Covering a patch of greasy loops while accommodating the charged and polar groups around it is the chemical problem at this site on the methanogenesis regulatory protein FilR1 middle domain-containing protein from Methanolobus. The loops offer aliphatic and aromatic side chains, while a neighboring helical stretch presents lysine, glutamine and asparagine.

Target sequence: MKKSLLDVIFASGKRKNTLLLLREGSQEMKVLLQSMDTTRQALLPQLKILEENYLITRYGDTYELTPISKLIVNEMAPFVETLKVLDSNMDFWGERDLRFIPPELLDRIRELDPYQINEPAISNIHELNRDFTETSASSKCMCAVTNIFHPNFMELFALWTGNKVKITMVISEDLYNKLKTQNRDDFQQLLDNEYIRFKLYSKPFDFVYFALNDRCLLITMLRKDGWYDNKELISFSRSAINWGRNLLEYYEHSSTPITSID

Starting nanobody (VHH): EVQLVESGGGVVQPGGSLRLSCAASGFAVDLWYLYWYRQAAGIERELIASILSERVIIYVDSVKGRFTISRDNSENTMYLQMNSLRAEDTGLYYCAARNVLGPDDELYWGQGTLVTVSS

This is the structural model for those sequences.
Amino acid sequence: MKKSLLDVIFASGKRKNTLLLLREGSQEMKVLLQSMDTTRQALLPQLKILEENYLITRYGDTYELTPISKLIVNEMAPFVETLKVLDSNMDFWGERDLRFIPPELLDRIRELDPYQINEPAISNIHELNRDFTETSASSKCMCAVTNIFHPNFMELFALWTGNKVKITMVISEDLYNKLKTQNRDDFQQLLDNEYIRFKLYSKPFDFVYFALNDRCLLITMLRKDGWYDNKELISFSRSAINWGRNLLEYYEHSSTPITSID
Amino acid sequence: EVQLVESGGGVVQPGGSLRLSCAASGFAVDLWYLYWYRQAAGIERELIASILSERVIIYVDSVKGRFTISRDNSENTMYLQMNSLRAEDTGLYYCAARNVLGPDDELYWGQGTLVTVSS
């Protein structure tokens, strides 16, 4: 009985990884061994299985994908990449309320890779991530969609605007009400700043905040049970920043500019 | 003129429940950030729960699932419902509040209410 392609590809980590490595083009045995940290004795039987199933072609000690395996790998690589993003932090992802992410961006969750999950010390539970605040100071733009302000935001706004950082703040209706009724003078000062723009998002918030600058994306999510567990996602990758920009555009589309407090 | 007054502390057996109240004046509880802290003997005051908005309620791990923070806007009062109490929950409990854009170090504090968990 002939084994299925699913078994041939995925039943061995070495066969799976060989196909993925060859996506970039033909590779010598030496490169495959080094990339997978393995031996010729361990790898060669797996390469023969792939060859017998018409998934790779061998020329001397060089291997490449066949046309049919290129088709397979083009579908397989995005799937494996999505598993990689989720698998490394499955307890985190399984507990998150992801409803704030539109389906088209959720389908592209692999673009967050690489990322870190941070859990700041309890004494710092209400402070904005230091890497984010520092990289914002050297960025052209800082953008956030937020339900809260951190205690030191007036100081941060002064730092960022002093460095000519353009700031866009999309705020919840609850936060807007707090600012206009209890912080009117300070809020008016922010509205008058040429580097700061505020927008009002009047729909419900199902998250705490997300923010991005030129260098990183920061996301703070609620758990499914509605609690915040002091965990934050940060990524410095260009693909994650682009993903975050698309998420910002989604929220901005349903937001209105705040040009005066009345 | 901002004032916070805690009440509801007392002595309770392990596994018991207490409900703490924090009556506020000088500000509206739905427009400020609200917190509960506790202090055990010989230890620094620690944050245990906060309510920053209707949807942003934060607990430290040691009280999750046992304590519930809430507020009643009509009575201008914050609450802490404490269930499944343990000996290590013994301490002085403080409510605290701050304005959203107030100075970083401007927390307003109550005087505290004592909770003792003993058999």

All structures and binding outcomes here were computed, and none was measured. Each variant was compared with the template, meaning the best design up to that point. Numbering is sequential along each chain and follows no antibody scheme.

## Variant 1: Y33W

With Y33W, predicted binding came out weaker than for the template. In CDR1, Y33 had hydrogen bonded to the backbone of target F149 and rested against target K178. The tryptophan variant could not be placed reliably, so there were no new contacts to read. Its larger ring may have fitted poorly, and it lacked the hydroxyl.

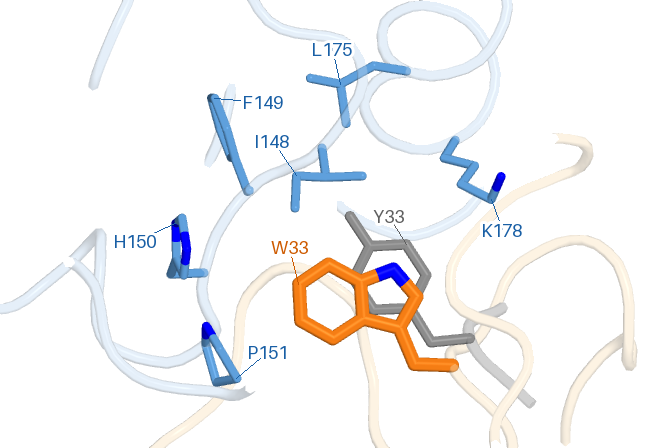
Y33W is shown with the old side chain in gray, the new one in orange and target residues in blue, including I148, F149 and K178. Dashes in these pictures mark polar contacts in a single prediction; a bond that most other predictions lack is treated as absent in the text.

## Variant 2: L31Y

L31Y appeared to leave modeled binding unaffected, so the template kept leucine. This CDR1 residue lay against target K178 and Q182, and tyrosine kept both contacts while reaching T181. In CDR3, R98 and L101 gained hydrogen bonds to target P151 and N183, respectively. There seemed to be room for a ring, but the extra contacts brought no net benefit.

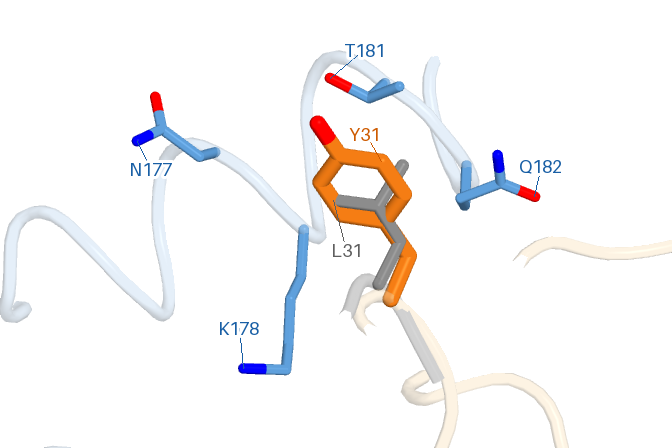
L31Y is shown beside target N177, K178, T181 and Q182.

## Variant 3: Y33S

Y33S was expected to weaken the complex severely, and it was dropped. As with tryptophan, no trustworthy binding geometry emerged. Serine has a hydroxyl, but is probably too short to reach the backbone of target F149, and it has no ring to lay against target K178.

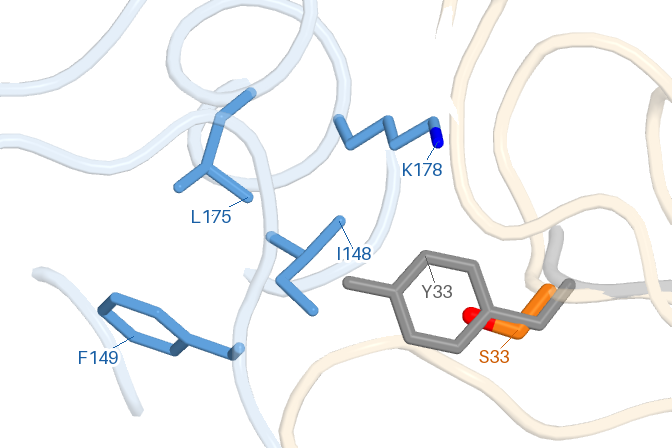
Y33S is shown among target I148, F149, L175 and K178.

## Variant 4: R55M

Built from the same template, R55M was predicted to be neither stronger nor weaker, and was not kept. R55 in CDR2 had formed a salt bridge with target D206 and a hydrogen bond to the backbone of target F205, but also sat near the positive target R99. Methionine only grazed this area, while binder L101 gained a backbone hydrogen bond to target N183. Relief of charge repulsion may have offset the lost polar bonds.

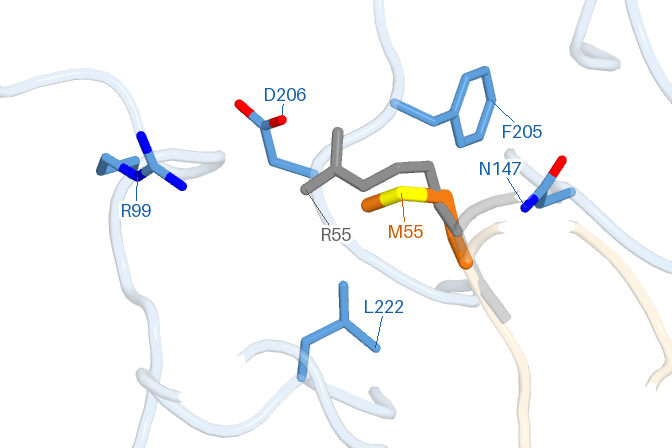
R55M is shown with target R99, N147, F205, D206 and L222.

## Variant 5: L31I

L31I seemed to diminish predicted affinity, so leucine stayed. Isoleucine retained the contacts with target K178 and Q182, added T181, and made a backbone hydrogen bond to Q182, none of which explained the loss. Since leucine and tyrosine both worked here, one possibility is that branching at the beta carbon suited CDR1 poorly.

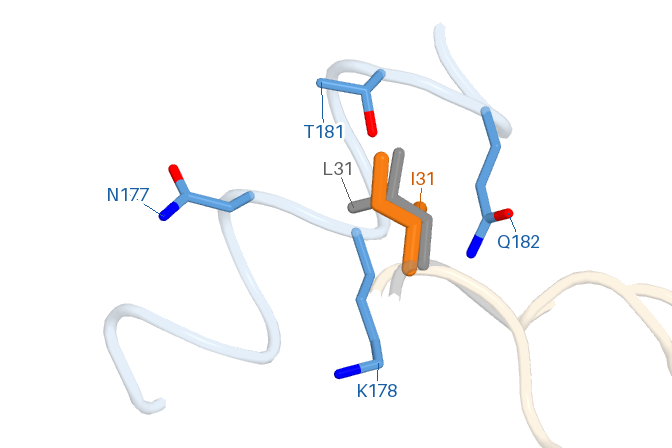
L31I is shown next to target N177, K178, T181 and Q182.

## Variant 6: I58F

With I58F, computed binding came out stronger, and this variant became the template. I58 in CDR2 had leaned on target I125 and Y228. Phenylalanine held both and extended to target I122 and N230, and binder framework residue L47 also met I122. The broad ring probably covered this hydrophobic patch more completely, enough to outweigh a new approach between binder R71 and the similarly charged target K178.

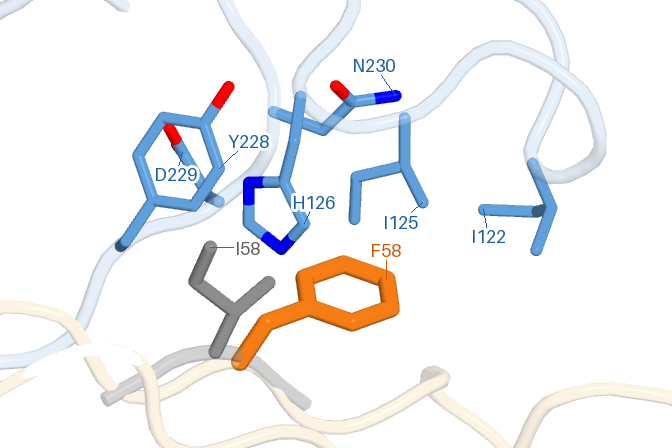
I58F is shown with target I122, I125, Y228 and N230.

## Variant 7: F58L

F58L appeared to impair modeled binding, so F58 was carried forward. Leucine touched target I125, H126 and Y228 but gave up I122 and N230. With both aliphatic residues trailing phenylalanine, the likely lesson is that hydrophobicity alone was not enough: the size and flat face of the ring mattered too.

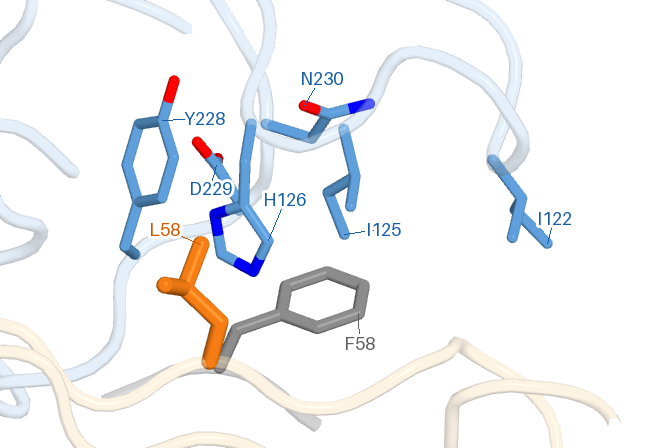
F58L is shown with target I122, I125, H126, Y228 and N230.

## Variant 8: Y33F

Y33F was expected to weaken the complex and was set aside. Phenylalanine still sat against target K178 and also contacted I148, but the hydrogen bond from position 33 to the target F149 backbone was gone. Binder R98 picked up a bond to that backbone without rescuing the result. Because this mutation removed only the hydroxyl, it suggested that the hydroxyl itself contributed, while serine had suggested that it needed the ring to position it.

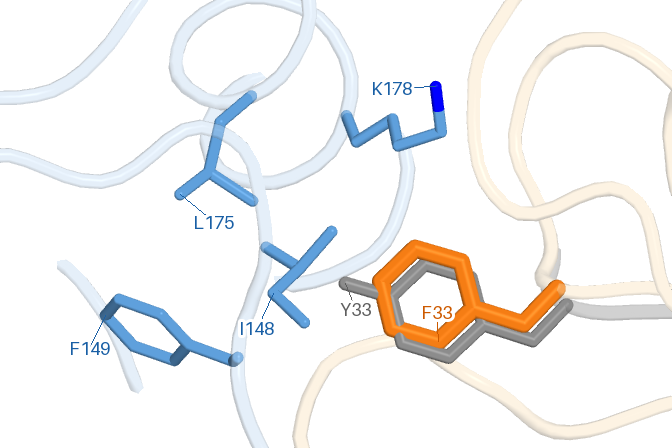
Y33F is shown among target I148, F149, L175 and K178.

## Variant 9: L31Y

Rebuilt on the F58 template, L31Y was predicted to bind neither more nor less strongly, and again was not adopted. Here leucine already contacted target K178, T181 and Q182. Tyrosine added target N177, and binder V56 met target Y228. In both backgrounds, then, covering more of this polar helix surface appeared to earn nothing.

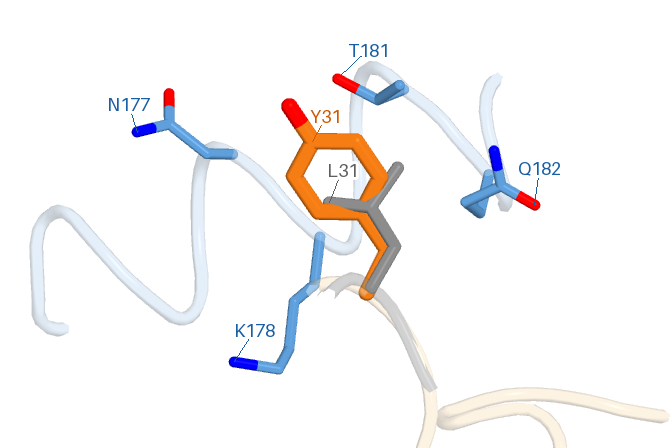
L31Y is shown alongside target N177, K178, T181 and Q182.

## Variant 10: R55L

R55L seemed to leave predicted affinity intact, and the template kept arginine. Leucine lost the salt bridge to target D206 and the hydrogen bond to target F205, but nestled against F205 and L222 and removed the repulsion from target R99. Together with methionine, this suggested that the charge brought little net gain. Surface salt bridges often behave this way, because both partners must shed water to pair.

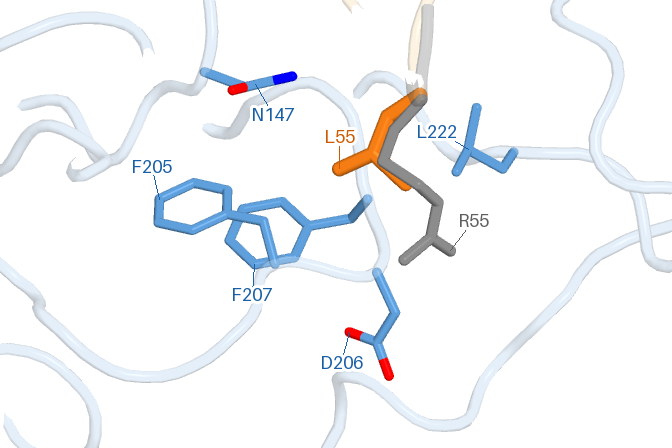
R55L is shown near target N147, F205, D206 and L222.

## Variant 11: F27H

With F27H, predicted binding came out weaker than for the template, which retained F27. This CDR1 residue had only brushed target Q182, and histidine made no persistent target contact, so the interface offered little explanation. Phenylalanine here often supports the CDR1 fold in nanobodies, and a more polar ring may have done that less well.

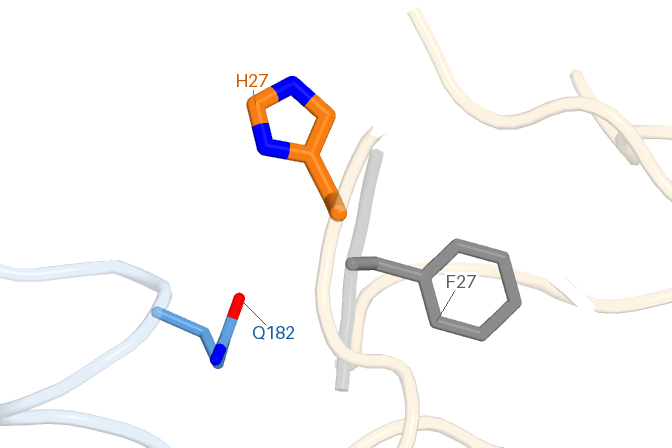
F27H is shown with target Q182.

## Variant 12: N99Q

N99Q appeared to have no effect on modeled binding and was not carried forward. Binder N99 in CDR3 had hydrogen bonded to target N183, whereas the longer glutamine merely skimmed Q182 and N183. Elsewhere, binder V56 met target Y228, and binder D104 met target N152 while approaching the negative E155. Either the hydrogen bond was worth little or these shifts compensated for it.

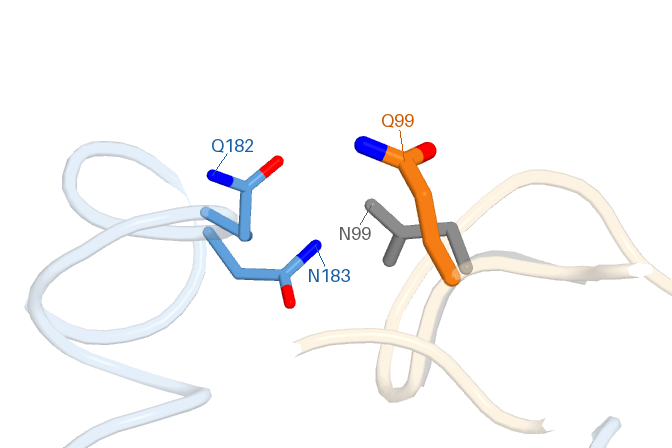
N99Q is shown beside target Q182 and N183.

## Variant 13: P103S

P103S was expected to strengthen the complex, and it joined F58 in the template. Both proline and serine at this CDR3 position made only glancing contact with target N152, so direct contacts did not explain the gain. Binder Y33 did newly settle against target I148. Releasing proline's backbone constraint may have let the loops seat better.

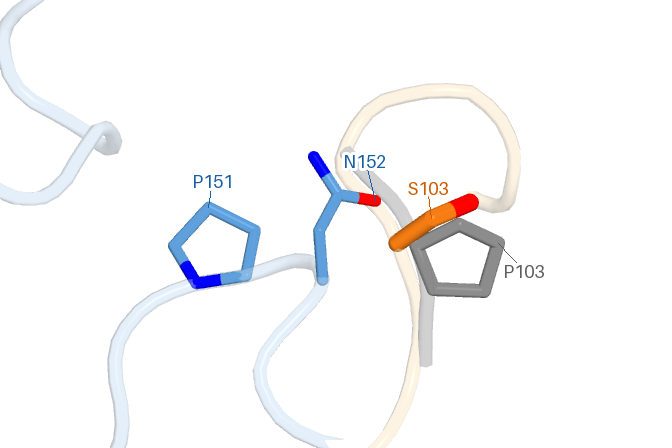
P103S is shown next to target P151 and N152.

## Variant 14: Y59F

Built from that template, Y59F was predicted to be an equally strong binder, so tyrosine stayed. Either ring at this CDR2 position lay against target W227. Unlike the hydroxyl of Y33, this one had no hydrogen bond to the target, which probably made it dispensable.

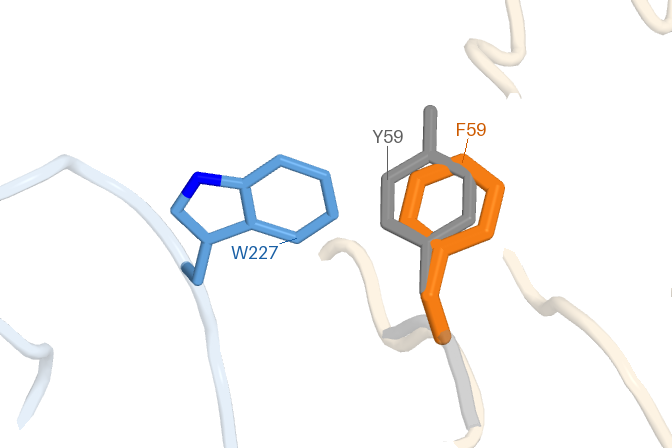
Y59F is shown with target W227.

## What the predictions favor

The best design overall was I58F/P103S, with a confidently modeled interface and predicted binding far better than that of the start.

Final sequence: EVQLVESGGGVVQPGGSLRLSCAASGFAVDLWYLYWYRQAAGIERELIASILSERVIFYVDSVKGRFTISRDNSENTMYLQMNSLRAEDTGLYYCAARNVLGSDDELYWGQGTLVTVSS

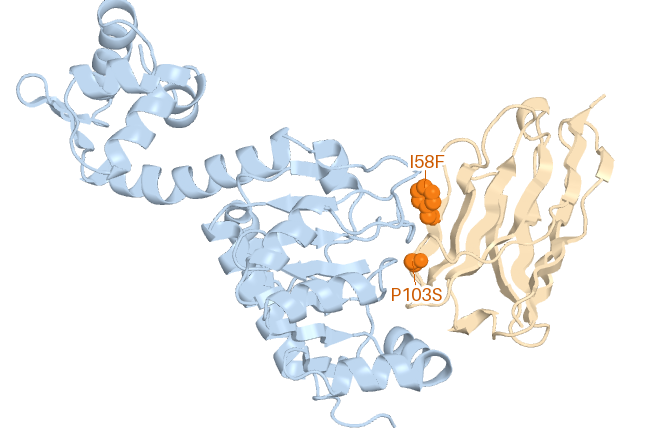
The whole final complex is shown with the target in pale blue, the binder in pale orange and the I58F/P103S side chains as orange spheres.

The predictions favored two aromatic anchors on the binder. Position 33 did best with tyrosine, its ring against target I148 and K178 and its hydroxyl bonded to the F149 backbone. Position 58 did best with phenylalanine, spread over target I122, I125 and Y228. Serine was preferred to proline at 103, and phenylalanine to histidine at 27, possibly for loop shape. Binder I57, paired backbone to backbone with target Y228, and binder L101, lodged against target F149, M154 and L179, also looked central, though neither was varied.

There was more freedom at binder positions 31 (leucine or tyrosine), 55 (arginine, methionine or leucine), 59 (tyrosine or phenylalanine) and 99 (asparagine or glutamine). The choices to avoid, by these predictions, were tryptophan, phenylalanine and especially serine at 33, isoleucine or leucine at 58, isoleucine at 31 and histidine at 27.